Side-chain recognition of PqqD by a nanobody

The target is the pyrroloquinoline quinone biosynthesis peptide chaperone PqqD, from an unclassified Caballeronia.

Target sequence: MNIPMARARPRLRAPFRIEWDAYRRTVAIVHPLGRAELNRSAGEILSLCDGTRALDDIIDALEARFHATGLAADVSRFIDEARSRGWLD

Starting nanobody, numbered sequentially along the chain: QVQLVETGGGLVQPGGSLKLSCAASGSIPSNFLLGWYRQAPGKQRELVATMLGGRATISEDSVKGRFTISRDNAKNTVYLQMNSLKPEDTAVYYCNANSISSPDVDYWGQGTQVTVSS

Predicted starting complex, target first:
């Protein structure tokens, strides 16, 4: 079932959390069993994945934040990757 | 694997200008978020300026109107033009490039020192 899932509002799955490192200005995805460092873009995207935004709204927010256009393919690819890693709903 | 090397730091008097360069060892794809960060001793690393898809984004409030990020794709180089420098701009400046689509692709330079003192 692809269309209903494509319009879903991505949400970081419990118990994953996003933590920002104050000294390094880096971000990590944290689970009780471990953590992995992420790049800045991943932190920005995952912080919008709180279940309140459809994919198009996430793309619009990122384009506005970075004064960019044409992010749809890259953000969609990121979301697919994050889902395959089990981070998102 | 892309390596980033910052140059152009140094000692400058207040009110002066510097242009930092960040040379990449290869082409940086357009879907990478570029950024300049700085870190003063004992302080958090802070974002100074970003650029995505060849378009510069707004600098932090503390540097607004004084710093500008740019890039030269032919030279695989990212720049930070710093004008009207103040003592509080003293820090190590770092260049970063990271992938929008690949969450663990993240490149950092080793930093260049900028010192603003009279």
């Amino acid at each position: 079932m692809n269309i209903p899932m494509a319009r879903a509002r991505p949400r970081l799955r419990a118990p994953f959390r996003i933590e920002w490192d104050a000294y390094r200005r880096t971000v990590a995805i944290v689970h009780p069993l471990g953590r992995a460092e992420l790049n800045r873009s991943a932190g920005e995207i995952l912080s919008l994945c709180d279940g309140t935004r459809a994919l198009d709204d996430i793309i619009d927010a990122l384009e506005a934040r970075f004064h960019a256009t044409g992010l749809a393919a890259d953000v969609s690819r990121f979301i697919d990757e994050a889902r395959s890693r089990g981070w998102l709903d | 694997q892309v390596q980033l090397v910052e140059t152009g730091g140094g000692l400058v008097q207040p009110g002066g200008s510097l242009k930092l360069s960040c040379a990449a060892s290869g082409s940086i794809p357009s879907n990478f978020l570029l950024g300049w960060y700085r870190q003063a001793p004992g302080k958090q690393r802070e974002l100074v300026a970003t650029m995505l898809g060849g378009r510069a984004t707004i600098s932090e409030d503390s540097v607004k109107g004084r710093f500008t990020i740019s890039r030269d794709n032919a030279k695989n180089t990212v720049y930070l033009q710093m004008n009207s420098l103040k003592p509080e701009d003293t820090a190590v400046y770092y260049c970063n490039a990271n992938s929008i689509s690949s969450p663990d692709v993240d490149y950092w330079g080793q930093g260049t020192q900028v010192t603003v003192s009279s």

All structures and binding effects here are computed predictions, with no experimental measurement behind them.

Candidate 1. Leu33Arg + Ala56Pro + Ser101Ala is predicted to perform better than the starting nanobody and becomes the template. In CDR1, Arg33 keeps leucine's contact with target Phe66 and adds a salt bridge to target Glu44, though it approaches the like charge of target Arg40. CDR2 position 56 gives up a marginal touch on target His67, while Ala101 in CDR3 rests against target Asp74 and Arg77 as serine did. Binder Asn98 loses its hydrogen bond to the backbone of target Ser41. The salt bridge may outweigh these costs, but no swap is tested alone.

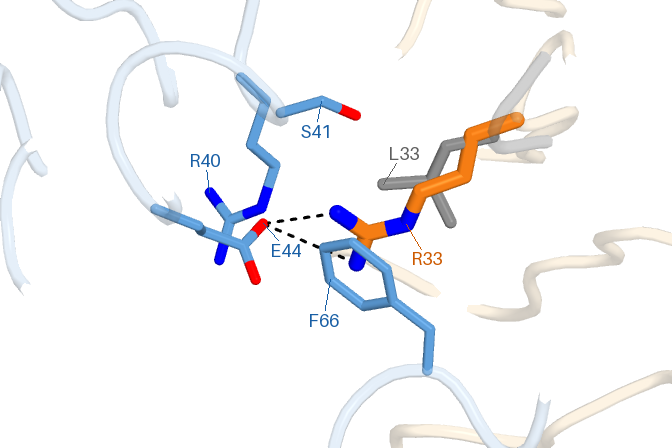
Leu33Arg near target Arg40, Glu44 and Phe66, with the old side chain gray, the new one orange and target residues blue. These views use one predicted model apiece and draw its polar contacts as dashes; the discussion ignores those that don't recur across predictions.

Candidate 2. Asn31Pro + Arg55Phe + Ser99Asp is probably a much worse binder than the template. No reliable complex emerges, so only the former contacts offer clues. Asn31 in CDR1 hydrogen-bonds to target Asp74, which proline's side chain cannot do. Arg55 in CDR2 merely grazes the target's His67–Thr69 loop, and the backbone of Ser99 in CDR3 bonds to target Asn39.

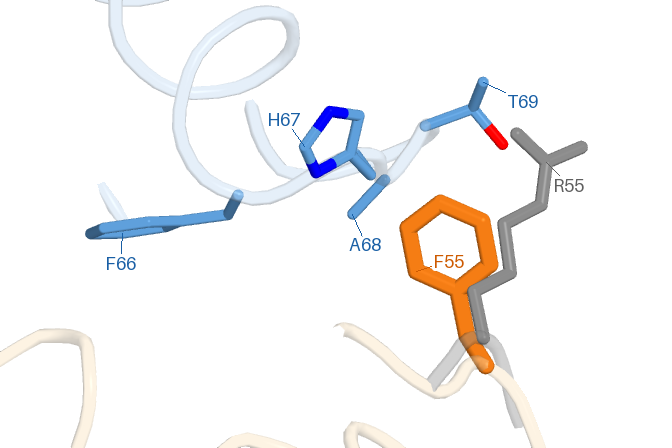
Arg55Phe laid onto the template's pose, beside target Phe66, His67, Ala68 and Thr69.

Candidate 3. Ser99Trp + Ile100Val + Pro103Gln is judged far worse in predicted binding, and its placement is uncertain. In the template's CDR3, Ile100 touches target Phe66 and Asp74, while Pro103 nestles against target Phe78, Glu81 and Trp87 and pairs its backbone with target Asn39. The swaps enlarge position 99, shorten 100 and remove a rigid ring at 103, any of which could unsettle the loop.

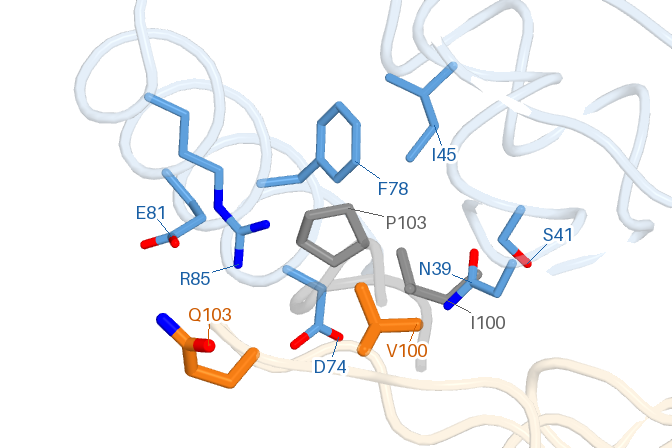
Pro103Gln and Ile100Val laid onto the template's pose, near target Asn39, Asp74, Phe78 and Glu81.

Candidate 4. Calculations indicate that Ala101Lys disfavors complex formation, so alanine stays. Lysine retains the contact with target Asp74 but forms no salt bridge, and the contact with target Arg77 disappears. A long, positive side chain plausibly suits this spot beside an arginine less well than a compact, neutral one.

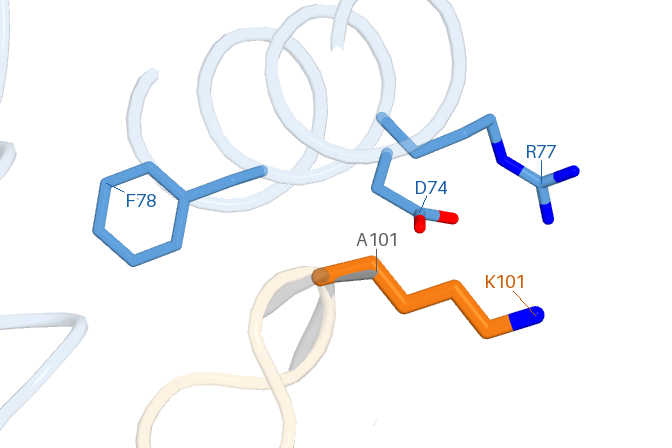
Ala101Lys beside target Asp74, Arg77 and Phe78.

Candidate 5. After Asn31Ala + Asn98Thr + Ala101Tyr, predicted binding is sharply reduced. Alanine cannot supply Asn31's hydrogen bond to target Asp74, threonine may not reproduce Asn98's bond to target Ser41, and tyrosine may crowd the target helix at Asp74 and Arg77. Without a dependable model of the complex, these remain possibilities.

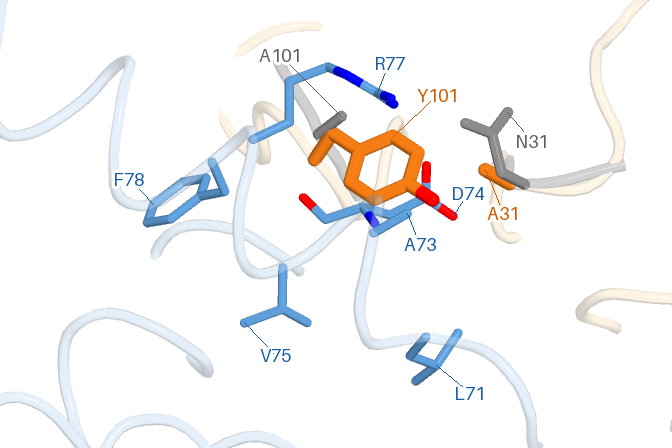
Ala101Tyr and Asn31Ala laid onto the template's pose, near target Asp74, Arg77 and Phe78.

Candidate 6. For Arg33Asn + Ala101Gln + Ser102Tyr, binding is expected to be far weaker than the template's, with no settled docking arrangement. Asparagine lacks the charge for Arg33's salt bridge to target Glu44. The other swaps add bulk to CDR3, where Ala101 meets the target helix and Ser102's backbone bonds to target Asn39.

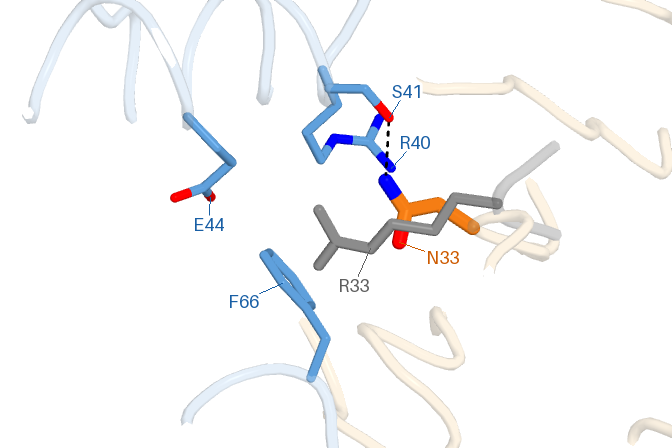
Arg33Asn with target Arg40, Ser41, Glu44 and Phe66.

Candidate 7. Leu52Ala + Thr57Met + Ser99Thr performs far worse than the template in prediction, and the nanobody cannot be placed with assurance. In CDR2, Leu52 covers the nonpolar target residues Phe66, Ala68 and Leu71, and Thr57 leans on target His67. Alanine would leave much of that patch uncovered, although the new branch at position 99 could matter as much.

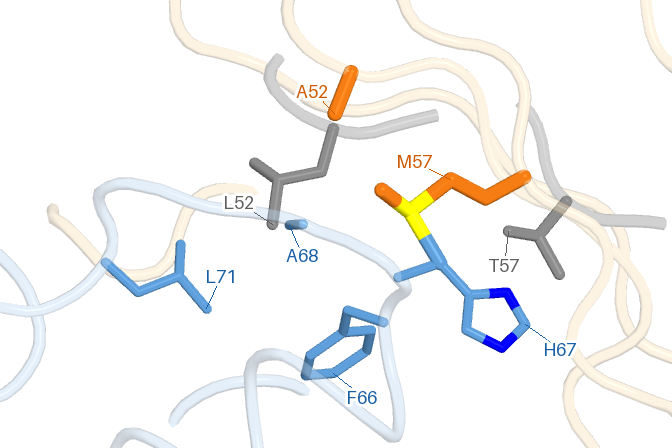
Leu52Ala and Thr57Met by target Phe66, His67, Ala68 and Leu71.

Candidate 8. Ser99Arg + Ala101His + Asp104Glu probably binds much more weakly. Glutamate preserves the charge with which Asp104 pairs with target Arg85, but lengthens its reach. Positions 99 and 101 grow considerably near target Asn39 and Asp74. The modelled complex is too uncertain to show whether CDR3 is crowded.

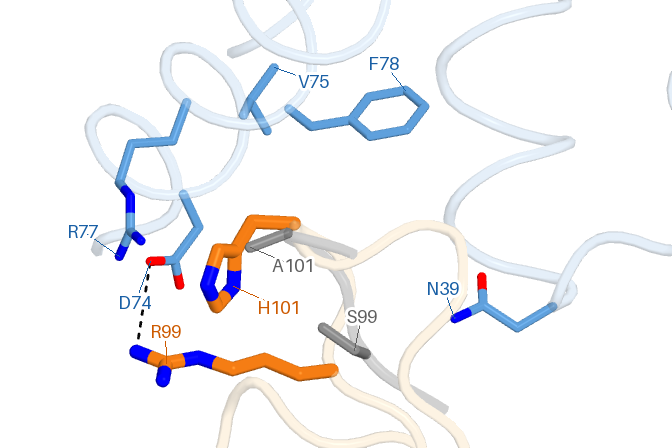
Ala101His and Ser99Arg near target Asn39, Asp74 and Arg77.

Candidate 9. Leu52Val + Thr57Val + Asp106Thr is judged a far poorer binder by calculation, again without a credible binding mode. Valine shortens the reach toward target Phe66 at position 52 and removes a hydroxyl beside target His67 at 57. Threonine takes away CDR3's negative charge at 106, next to target Asn39. Their separate effects are unresolved.

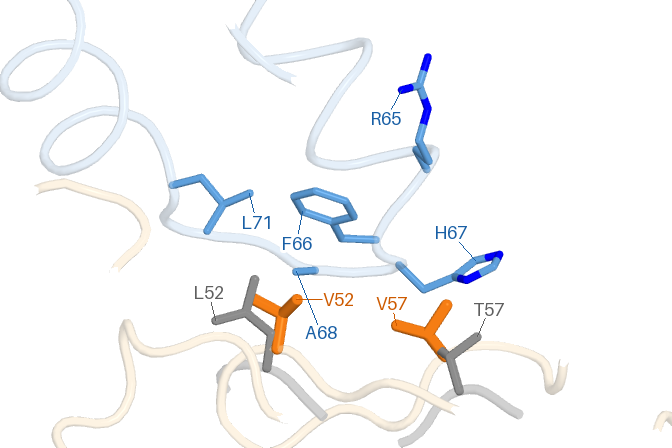
Leu52Val and Thr57Val by target Phe66, His67, Ala68 and Leu71.

Candidate 10. Calculations indicate that Ser99Ala strongly disfavors complex formation. Removing a single hydroxyl is enough to leave the nanobody without a well-defined position. Ser99 bonds to target Asn39 through its backbone, which alanine shares, so the contacts do not explain the loss. The hydroxyl may help hold CDR3 in shape, an inference consistent with the earlier swaps here.

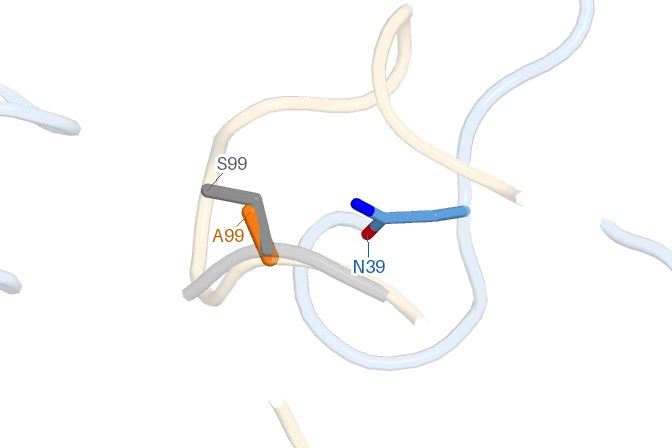
Ser99Ala laid onto the template's pose, beside target Asn39.

Candidate 11. With Ser99Thr + Ser102Asn + Pro103Ser, predicted binding falls steeply and no trustworthy complex is found. All these positions engage target Asn39 through their backbones, and serine lacks the ring that Pro103 lays against target Phe78 and Trp87. Threonine retains a hydroxyl at 99, but the accompanying swaps obscure whether it could replace serine.

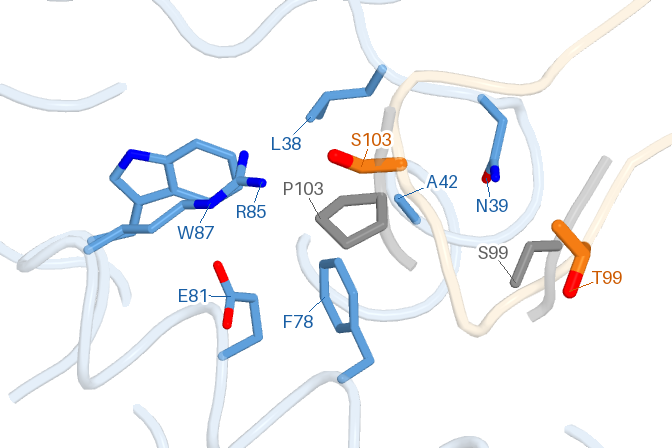
Pro103Ser and Ser99Thr near target Asn39, Phe78, Glu81 and Trp87.

Candidate 12. For Thr57His, binding is expected to be stronger, and this candidate becomes the template. Threonine simply rests against target His67, whereas histidine keeps that contact and adds a hydrogen bond to it. The longer reach of the imidazole, which can donate or accept such a bond, probably accounts for the gain.

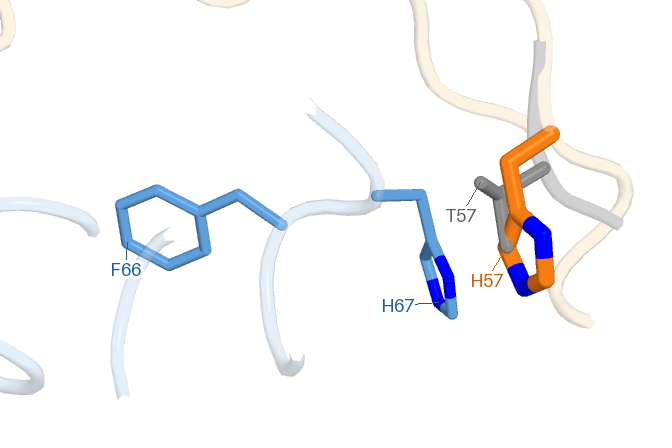
Thr57His beside target Phe66 and His67.

Candidate 13. Ile100Met + Ala101Tyr + Asp104Tyr is predicted to perform far worse than the new template. Tyrosine at 104 cannot form aspartate's salt bridge with target Arg85. Near target Asp74, position 100 exchanges a branched side chain for a flexible one and 101 gains a large ring. The docking is too doubtful to apportion the loss.

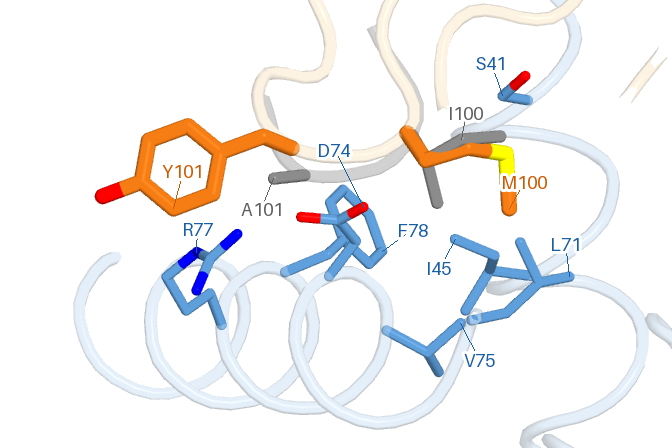
Ile100Met and Ala101Tyr near target Ile45, Leu71, Asp74 and Arg77.

Candidate 14. Leu52Ile + Arg55Lys + Asn98Glu is probably a better binder and becomes the template. Glu98 keeps asparagine's contacts with target Asn39 and Ser41, adds a salt bridge to target Arg40, and hydrogen-bonds to the backbone of target Arg40 and Ser41. These residues begin a helix, whose exposed amide groups suit a carboxylate. Target Arg40 also gains a salt bridge from binder Asp106 and a contact with framework Trp108.

Ile52 holds target Phe66 and Ala68 but leaves Leu71, and Lys55 only brushes target His67. Binder Arg33 loses its bridge to target Glu44, and binder Ile100 its contact with target Phe66. The network around Glu98 is the likeliest source of the gain, though the swap is not isolated.

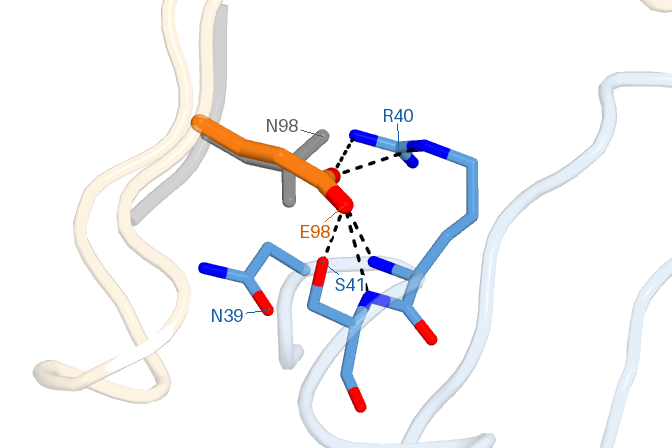
Asn98Glu with target Asn39, Arg40 and Ser41.

Candidate 15. Pro103Arg is judged worse in computed binding and is not kept. Arginine preserves the backbone pairing with target Asn39 and the contacts with target Phe78 and Trp87. It leaves target Glu81, but touches target Leu38 and bonds to the backbone of target Glu37, while binder Ile100 gains target Phe66 and Leu71. However, its charge lies close to target Arg85, and binder Asp104 loses its salt bridge to that residue. This electrostatic cost appears to outweigh the added contacts.

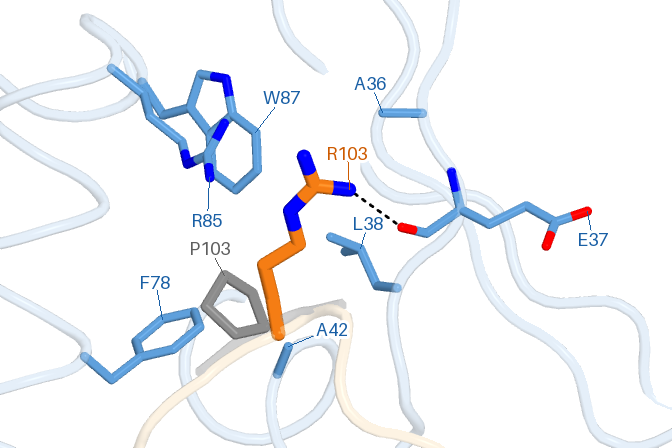
Pro103Arg among target Glu37, Leu38, Phe78, Arg85 and Trp87.

Candidate 16. Calculations indicate that Lys55Leu + Ser99Gly + Pro103Ala heavily disfavors the complex, whose geometry becomes uncertain. Lys55 has little target contact to lose. The other swaps remove Ser99's hydroxyl and Pro103's ring, plausibly loosening the segment that grips target Asn39.

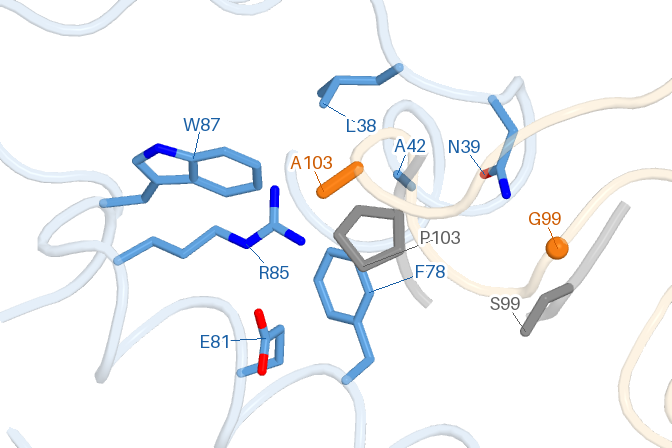
Pro103Ala and Ser99Gly laid onto the template's pose, near target Asn39, Phe78 and Trp87.

Candidate 17. After Ile52Val + Ser99Asn + Asp106Ser, predicted binding is greatly reduced, with no convincing placement. Valine offers less surface to target Phe66 and Ala68, and serine lacks the charge for Asp106's bridge to target Arg40. Replacing Ser99 may be sufficient by itself.

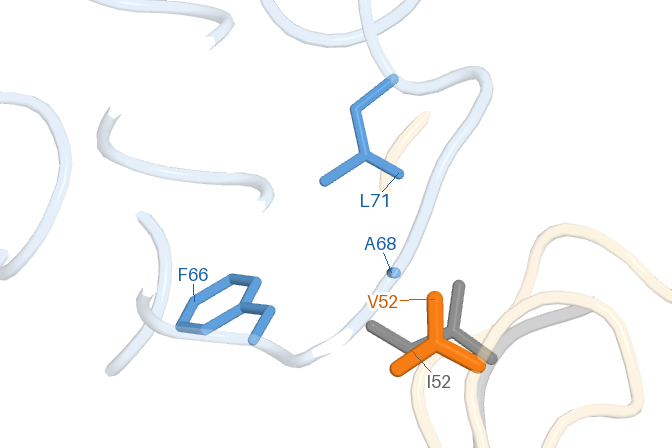
Ile52Val laid onto the template's pose, beside target Phe66, Ala68 and Leu71.

Candidate 14 is the best overall, with a confidently modelled interface and far better predicted binding than the start. It carries Leu33Arg + Leu52Ile + Arg55Lys + Ala56Pro + Thr57His + Asn98Glu + Ser101Ala.

Final sequence: QVQLVETGGGLVQPGGSLKLSCAASGSIPSNFRLGWYRQAPGKQRELVATMIGGKPHISEDSVKGRFTISRDNAKNTVYLQMNSLKPEDTAVYYCNAESIASPDVDYWGQGTQVTVSS

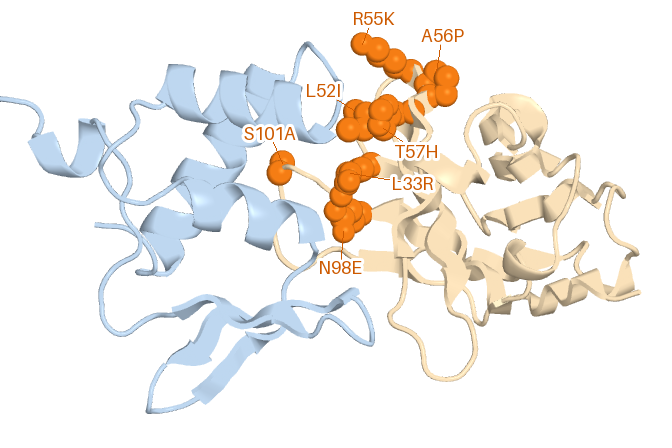
The final complex, with the target pale blue, the binder pale orange and side chains that differ from the start as orange spheres.

Against PqqD, the predictions favor a CDR3 that grips target Asn39 through the backbone of binder residues 99, 102, 103 and 105. They favor serine at 99, a small neutral residue at 101, and proline at 103 against target Phe78 and Trp87. Acidic side chains face the target's arginines: Glu98 and Asp106 at Arg40, and Asp104 at Arg85.

Around this core, the favored design has leucine-sized nonpolar bulk at 52 and Arg33 against target Phe66, histidine at 57 bonding to target His67, and Asn31 and Ile100 at target Asp74. Framework residues Tyr37, Gln39, Gln44 and Arg45, never varied, meet the target's Ala22–Arg25 stretch.

The predictions argue most clearly against replacing Ser99 or placing a positive charge at 101 or 103. Shrinking position 52 and removing the CDR3 acids also look unfavorable, though these were tried only alongside other swaps.